Nanobody variants against the Devosia toxin RelE1

Target, RelE1 (possibly one domain of it): MPHLAYTDQALRDLQRLRAFLLVKNLRAAARAGETILSYLDALETAPEIGRPLDAKRRELVIPFSNGGYVALYEYLPLENLIVVQSIRHQNEISGG

Starting nanobody: QVQLVESGGGLVQAGGSLRLSCAASGFTISNAWSHWYRQAPGKEREWVAAIHWIGGITHYADSVKGRFTISRDNAKNTVYLQMNSLKPEDTAVYYCNVNQYSGGIRIGDYWGQGTQVTVSA

Modelled complex:
Amino acid sequence: MPHLAYTDQALRDLQRLRAFLLVKNLRAAARAGETILSYLDALETAPEIGRPLDAKRRELVIPFSNGGYVALYEYLPLENLIVVQSIRHQNEISGG
Amino acid sequence: QVQLVESGGGLVQAGGSLRLSCAASGFTISNAWSHWYRQAPGKEREWVAAIHWIGGITHYADSVKGRFTISRDNAKNTVYLQMNSLKPEDTAVYYCNVNQYSGGIRIGDYWGQGTQVTVSA
């Protein structure tokens, strides 16, 4: 199985999303957190589960309730590595 | 005594259909990612399909998209793969894989022994 790694940006994204959810609703925050973690972990089992975005990157849509999250990641099979680059709410606009 | 048992494999002509079953015992699939993999002789095992326990959200490899459907029945603790429009290149041993979670953390990784699917021209 490939190794799952996170960039500093992805870790900051996870912290930001967790903080936002806790303010809104504790039960929903817990369920969203569990869902996000289970989807990211699935990349180790099925690294091609996300849709191709370009030559190197894939996009994992994580449905939740009436919305969801999007994780941007790269699968490097020769290095046996998956790098999660960012995570956002589905309606967020990534910085340019 | 965790066990996954695949069934429903067999010999079928190209264009035909088969339905595979993966019956789980010793744990519940209601909190698990469920997957189908396949391995043809002399080739690496390849991922075919996945279903998440929330909302029944499904994912497919490009090679099977539109022809195969993964589903589950929590009451029977069983995962299914409906395979339509079968092609000779679908010939493989099909494996069920279930990853069980608690609190977003993987607590189990289970595999069946596989079921043979052979598609003749």

The site centres on the target's helical stretch from Arg31 to Thr45, with loop residues such as Ile49 and strand residues Pro63 and Phe64 nearby. Numbering is sequential along each chain, not an antibody scheme. All structures and outcomes here are model predictions, untested by experiment. Every replacement is made in the incumbent, the best nanobody so far.

Problem. Would phenylalanine in place of Trp33, in CDR1, disrupt binding?

Solution. No, predicted binding looks undisturbed, and the incumbent stays. Phenylalanine still rests against target Ser38, Tyr39 and Ala42, but loses target Ile49 and the hydrogen bond to Ser38's backbone. New contacts from framework Tyr37 and Trp47 may compensate.

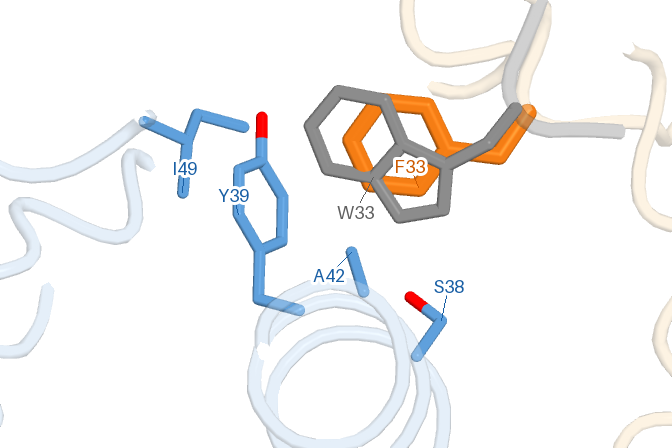
Phenylalanine in place of Trp33 by target Ser38, Tyr39, Ala42 and Ile49, with the old side chain gray, the new orange and the target blue. Here and below, any dashes link polar atoms that lie close in one sampled model; some don't hold up in repeat predictions, and the text doesn't count them.

Problem. Tell me plainly whether leucine in place of His35 (CDR1), with asparagine in place of Tyr101 (CDR3), helps or harms binding.

Solution. It harms predicted binding severely, leaving no reliable pose. His35 lay against target Thr45, while Tyr101 covered target Ser38 and Asp41 and hydrogen-bonded to the latter. Either loss could be responsible.

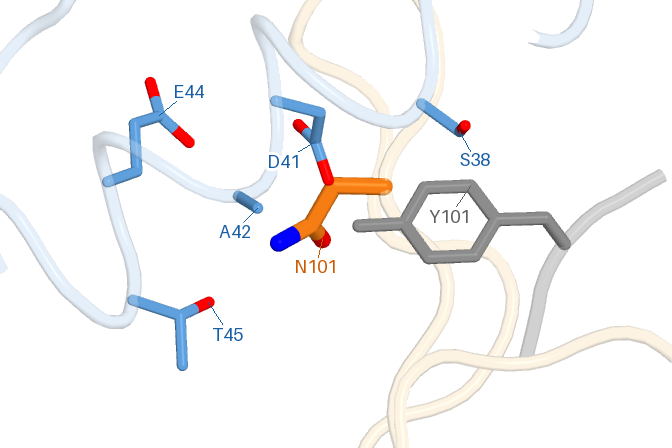
Asparagine in place of Tyr101, laid onto the earlier pose, near target Ser38 and Asp41.

Problem. Is the variant with tryptophan in place of Ile54 (CDR2) and glutamine in place of Gly104 (CDR3) a stronger binder than the incumbent?

Solution. No, it is predicted to be far weaker and cannot be docked convincingly. Ile54 grazed target Thr35, and Gly104 brushed target Glu34, Leu37 and Ser38. Either larger side chain might crowd the helix.

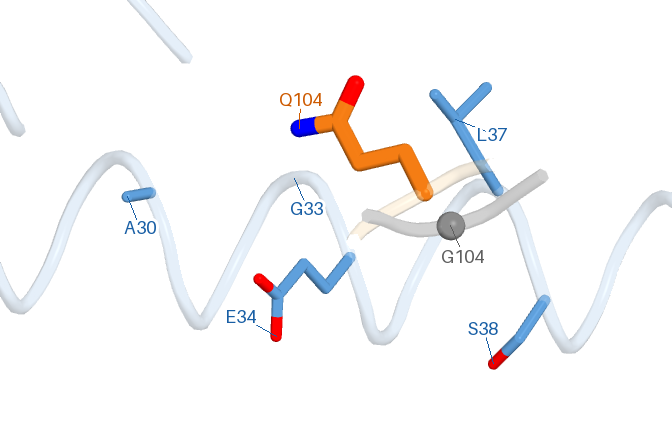
Glutamine in place of Gly104 near target Glu34, Leu37 and Ser38.

Problem. Would aspartate in place of Asn99, in CDR3, disrupt binding?

Solution. Yes, predicted binding is badly disrupted, with no dependable pose. Asn99 only skimmed target Thr45. Since aspartate is similar in size, the likely trouble is negative charge near a helix already carrying target Asp41 and Glu44.

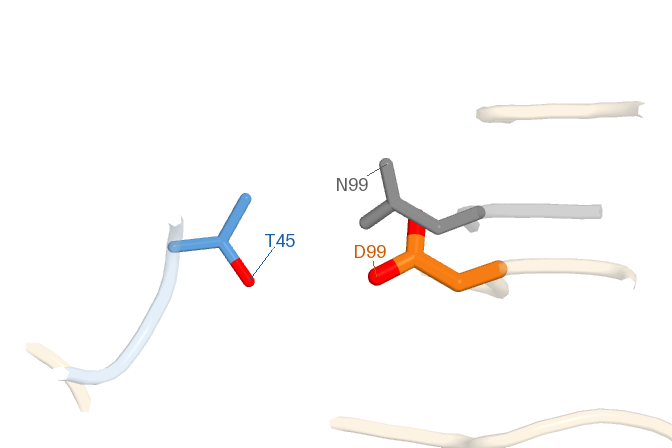
Aspartate in place of Asn99 near target Thr45.

Problem. Tell me plainly whether tryptophan in place of Tyr101 helps or harms binding.

Solution. It harms predicted binding. The larger ring adds contact with target Glu34 and Leu37 but gives up the hydrogen bond to target Asp41. The nanobody's Arg106 also loses its packing against Asp41 and its salt bridge to target Glu44. Extra surface apparently cannot repay these losses.

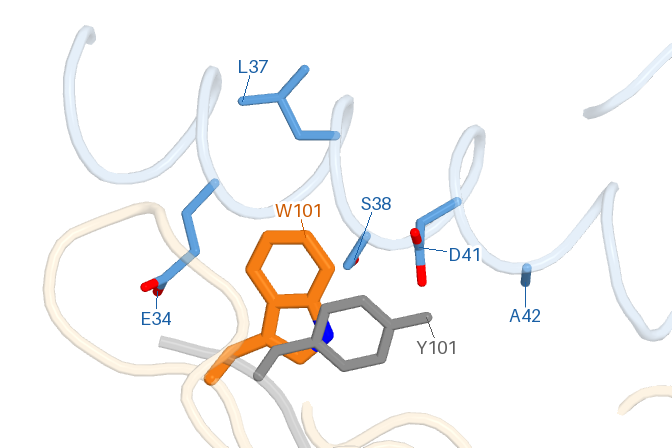
Tryptophan in place of Tyr101 by target Glu34, Leu37, Ser38 and Asp41.

Problem. Is the variant with phenylalanine in place of Tyr101 a stronger binder than the incumbent?

Solution. No, it is predicted to be weaker. The ring still covers target Ser38 and Asp41, but without a hydroxyl it cannot hydrogen-bond to Asp41, which suggests that bond is useful here.

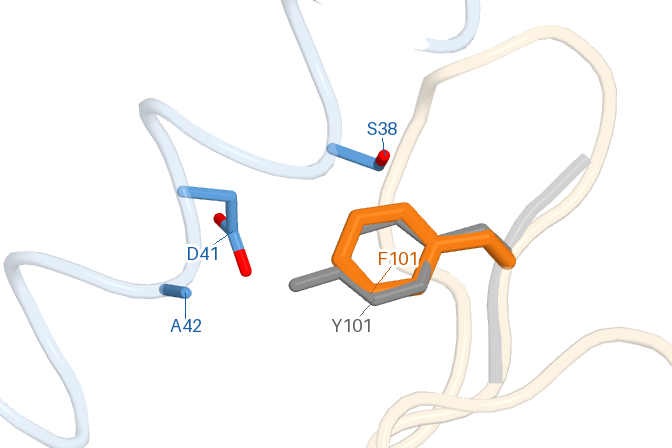
Phenylalanine in place of Tyr101 by target Ser38 and Asp41.

Problem. Would asparagine in place of Tyr101, alone, disrupt binding?

Solution. Yes, predicted binding weakens. The short amide hardly reaches target Ser38 and Asp41, losing both packing and hydrogen bond. The drop is smaller than when Leu35 accompanied it, so that replacement probably added harm.

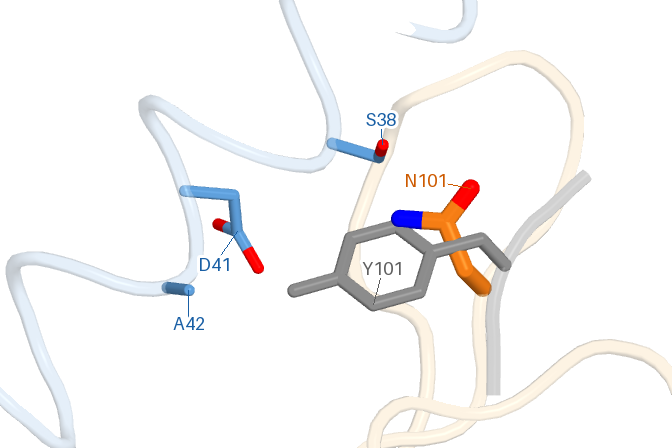
Asparagine in place of Tyr101 near target Ser38 and Asp41.

Problem. Tell me plainly whether arginine in place of both His59 (CDR2) and Tyr101 helps or harms binding.

Solution. It greatly harms predicted binding, and no credible pose emerges. His59 leaned on target Ile49. Arginine at 101 could in principle pair with target Asp41, but two rings give way to long, flexible chains, and their effects cannot be separated.

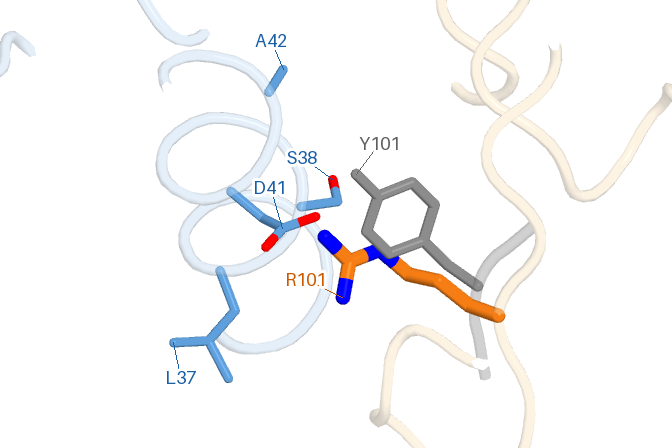
Arginine in place of Tyr101, laid onto the earlier pose, near target Ser38 and Asp41.

Problem. Is the variant with glutamate in place of Ile54 a stronger binder than the incumbent?

Solution. Yes, it is predicted to be stronger and becomes the incumbent. Isoleucine scarcely met target Thr35, and glutamate holds no consistent target contact, so contacts do not explain the gain.

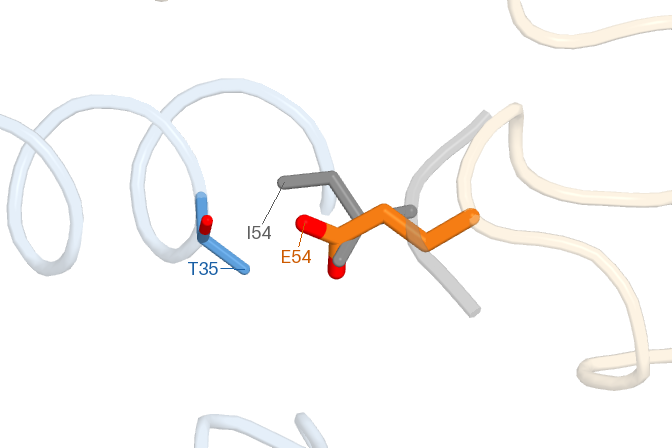
Glutamate in place of Ile54 near target Thr35.

Problem. With Glu54 present, would phenylalanine in place of Trp33 disrupt binding?

Solution. No, it enhances predicted binding and is carried forward. Phenylalanine again keeps target Ser38, Tyr39 and Ala42 while losing Ile49 and the backbone hydrogen bond. The nanobody's Tyr37 gains a hydrogen bond to target Thr45, Trp47 meets target Glu48, and His52 reaches target Thr35. The smaller ring may let its neighbours settle closer, though the earlier tie shows that the benefit depends on context.

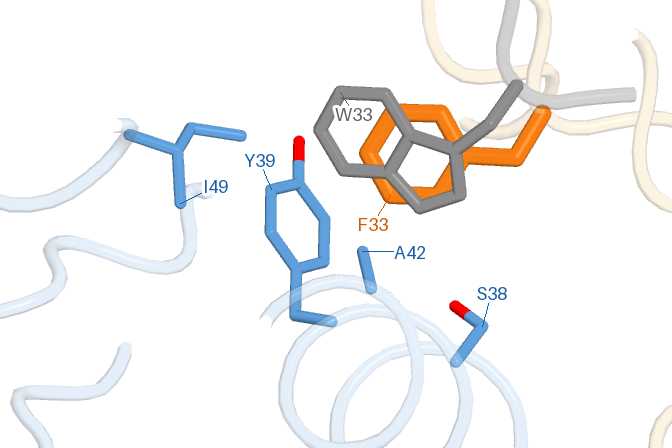
Phenylalanine in place of Trp33 by target Ser38, Tyr39, Ala42 and Ile49.

Problem. Tell me plainly whether alanine in place of Ile57 (CDR2), with glutamate in place of Ser102 (CDR3), helps or harms binding.

Solution. It helps predicted binding, and both replacements join the incumbent. Alanine touches target Pro63 as isoleucine did, and neither residue at 102 engages the target steadily. The contacts reveal neither the cause nor which replacement deserves credit.

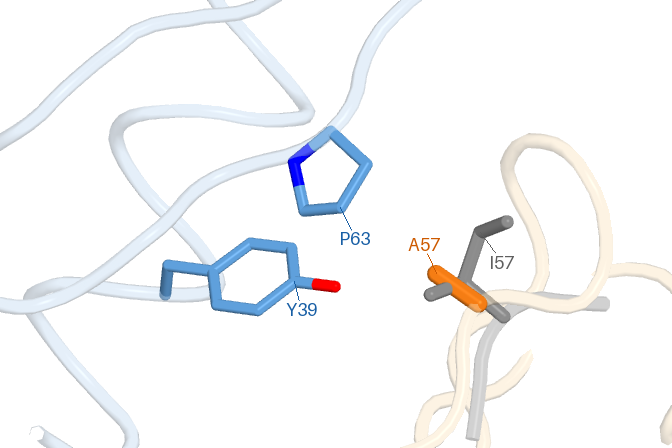
Alanine in place of Ile57 by target Tyr39 and Pro63.

Problem. Is the variant with glycine in place of Ala50 (CDR2) and proline in place of Gly103 (CDR3) a stronger binder than the incumbent?

Solution. No, it is predicted to be weaker. Position 50 loses its faint touch on target Ile49. Proline presses on target Glu34, which Gly103 only brushed, but the nanobody's Arg106 loses its salt bridges to target Asp41 and Glu44. Rigid proline may reshape the loop, though it is not tested alone.

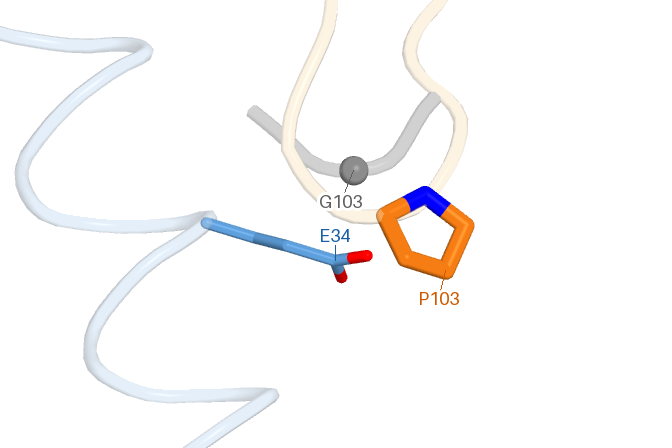
Proline in place of Gly103 by target Glu34.

Problem. Would tryptophan in place of Phe33 disrupt binding?

Solution. Yes, predicted binding weakens. Tryptophan regains target Ile49 and the hydrogen bond to target Ser38's backbone. However, the nanobody's Tyr37 loses a hydrogen bond to target Thr45, and His52 and Glu54 come away from target Thr35. In this background, the bulkier ring seems to cost its neighbours more than it gains.

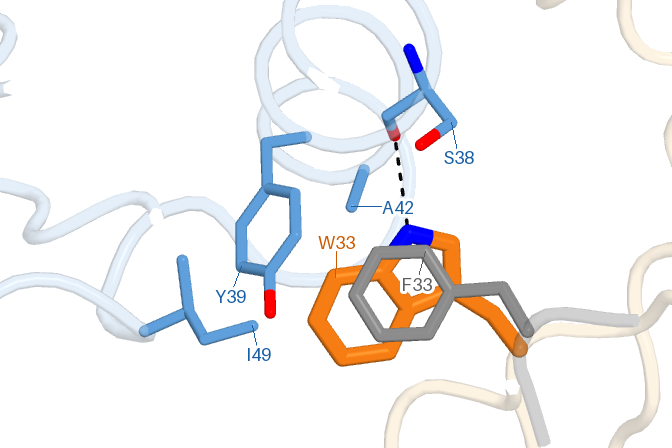
Tryptophan in place of Phe33 by target Ser38, Tyr39, Ala42 and Ile49.

Problem. Tell me plainly whether glycine in place of Ala57, with phenylalanine in place of Tyr101, helps or harms binding.

Solution. Neither, really: predicted binding is about level, and the incumbent stays. Glycine loosens the contact with target Pro63, and phenylalanine keeps its packing but drops the hydrogen bond to target Asp41. That bond is apparently dispensable here, whether because of the glycine or the earlier replacements.

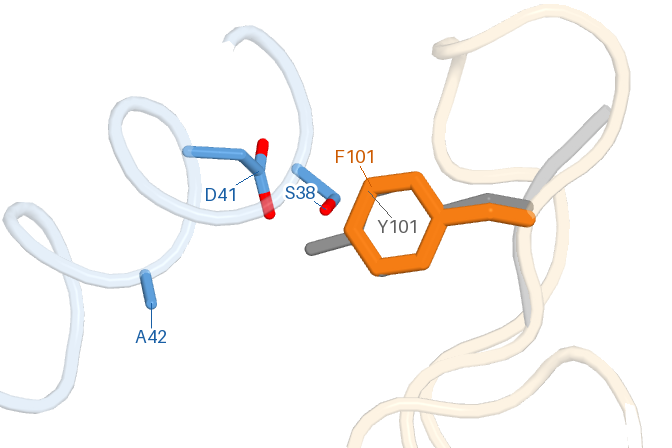
Phenylalanine in place of Tyr101 by target Ser38 and Asp41.

Problem. Is the variant with tryptophan in place of Phe33 and tyrosine in place of Trp53 (CDR2) a stronger binder than the incumbent?

Solution. No, it is predicted to be weaker. Tyrosine preserves the contact with target Ser38, and Glu54 gains a hydrogen bond to target Thr35, but the nanobody's Tyr37, Trp47 and His52 each lose an interaction. Trp33 alone was already unfavorable, so tyrosine need not be at fault.

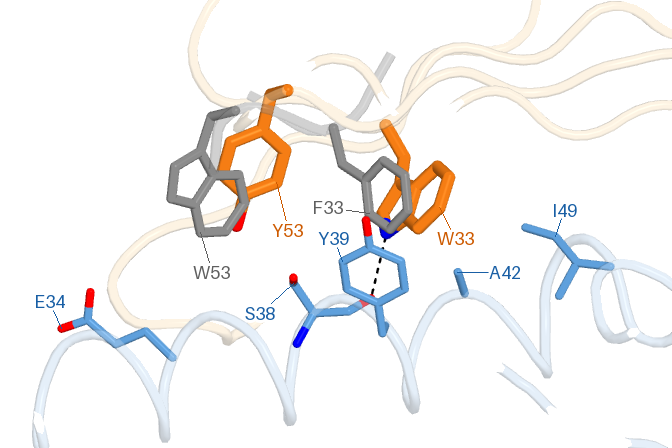
Tryptophan in place of Phe33 and tyrosine in place of Trp53 by target Glu34, Ser38, Tyr39, Ala42 and Ile49.

Problem. Would aspartate in place of Trp53, with tryptophan in place of Tyr101, disrupt binding?

Solution. Yes, predicted binding falls sharply, and the pose becomes uncertain. Both original rings lay against target Ser38. Trp101 alone did less harm in the starting design, so trading a ring for a small acid near target Glu34 may add to the damage.

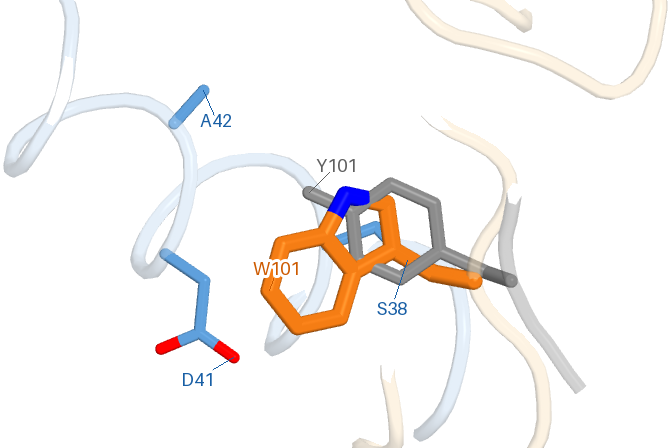
Tryptophan in place of Tyr101 near target Ser38 and Asp41.

Problem. Tell me plainly whether lysine in place of Glu54, with isoleucine in place of Ala57, helps or harms binding.

Solution. It harms predicted binding greatly. In the incumbent, Glu54 now forms a salt bridge with target Arg31 and rests on target Thr35 and Phe64. Lysine keeps only the Phe64 contact and brings positive charge close to Arg31, while the nanobody's His52 loses target Thr35. Isoleucine still touches target Pro63, so repulsion is the likelier cause, though it is not isolated.

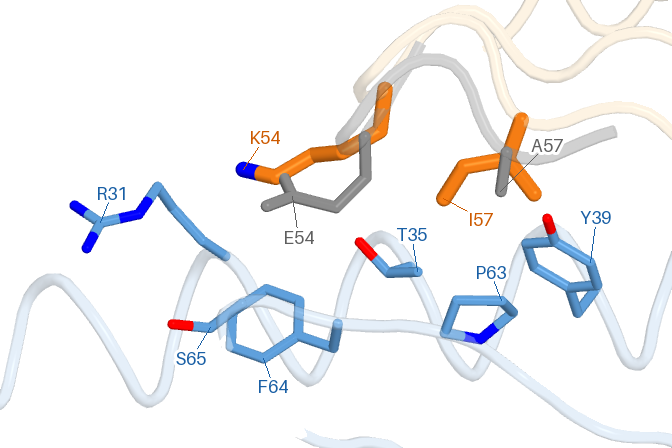
Lysine in place of Glu54 and isoleucine in place of Ala57 by target Arg31, Thr35, Pro63 and Phe64.

The best design overall carries Phe33, Glu54, Ala57 and Glu102. It has a confidently modelled interface and is predicted to bind far better than the start.

Final nanobody: QVQLVESGGGLVQAGGSLRLSCAASGFTISNAFSHWYRQAPGKEREWVAAIHWEGGATHYADSVKGRFTISRDNAKNTVYLQMNSLKPEDTAVYYCNVNQYEGGIRIGDYWGQGTQVTVSA

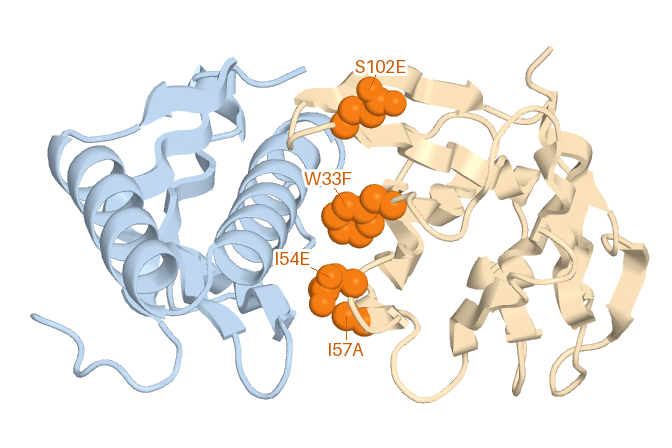
The final complex, with the target pale blue, the nanobody pale orange and side chains that differ from the start as orange spheres.

The predictions favor aromatic side chains along the target's helix, with matching charges at either end. On the nanobody, Phe33 covers target Ser38, Tyr39 and Ala42, supported by His52 and Trp53. Tyr101 packs against and hydrogen-bonds to target Asp41, although phenylalanine is tolerated in one combination. An acid at 54 suits target Arg31, and Arg106 pairs with target Asp41 and Glu44. Framework Tyr37 and Trp47, with His59, hold the stretch from target Thr45 to Ile49, while alanine at 57 suffices against target Pro63.

The predictions disfavor aspartate at 99, tryptophan or asparagine at 101, tryptophan at 33 once Glu54 is present, and changes that detach Arg106. On the weaker evidence of paired replacements, they also argue against positive charge at 54, an acid at 53, leucine at 35 and replacing the CDR3 glycines.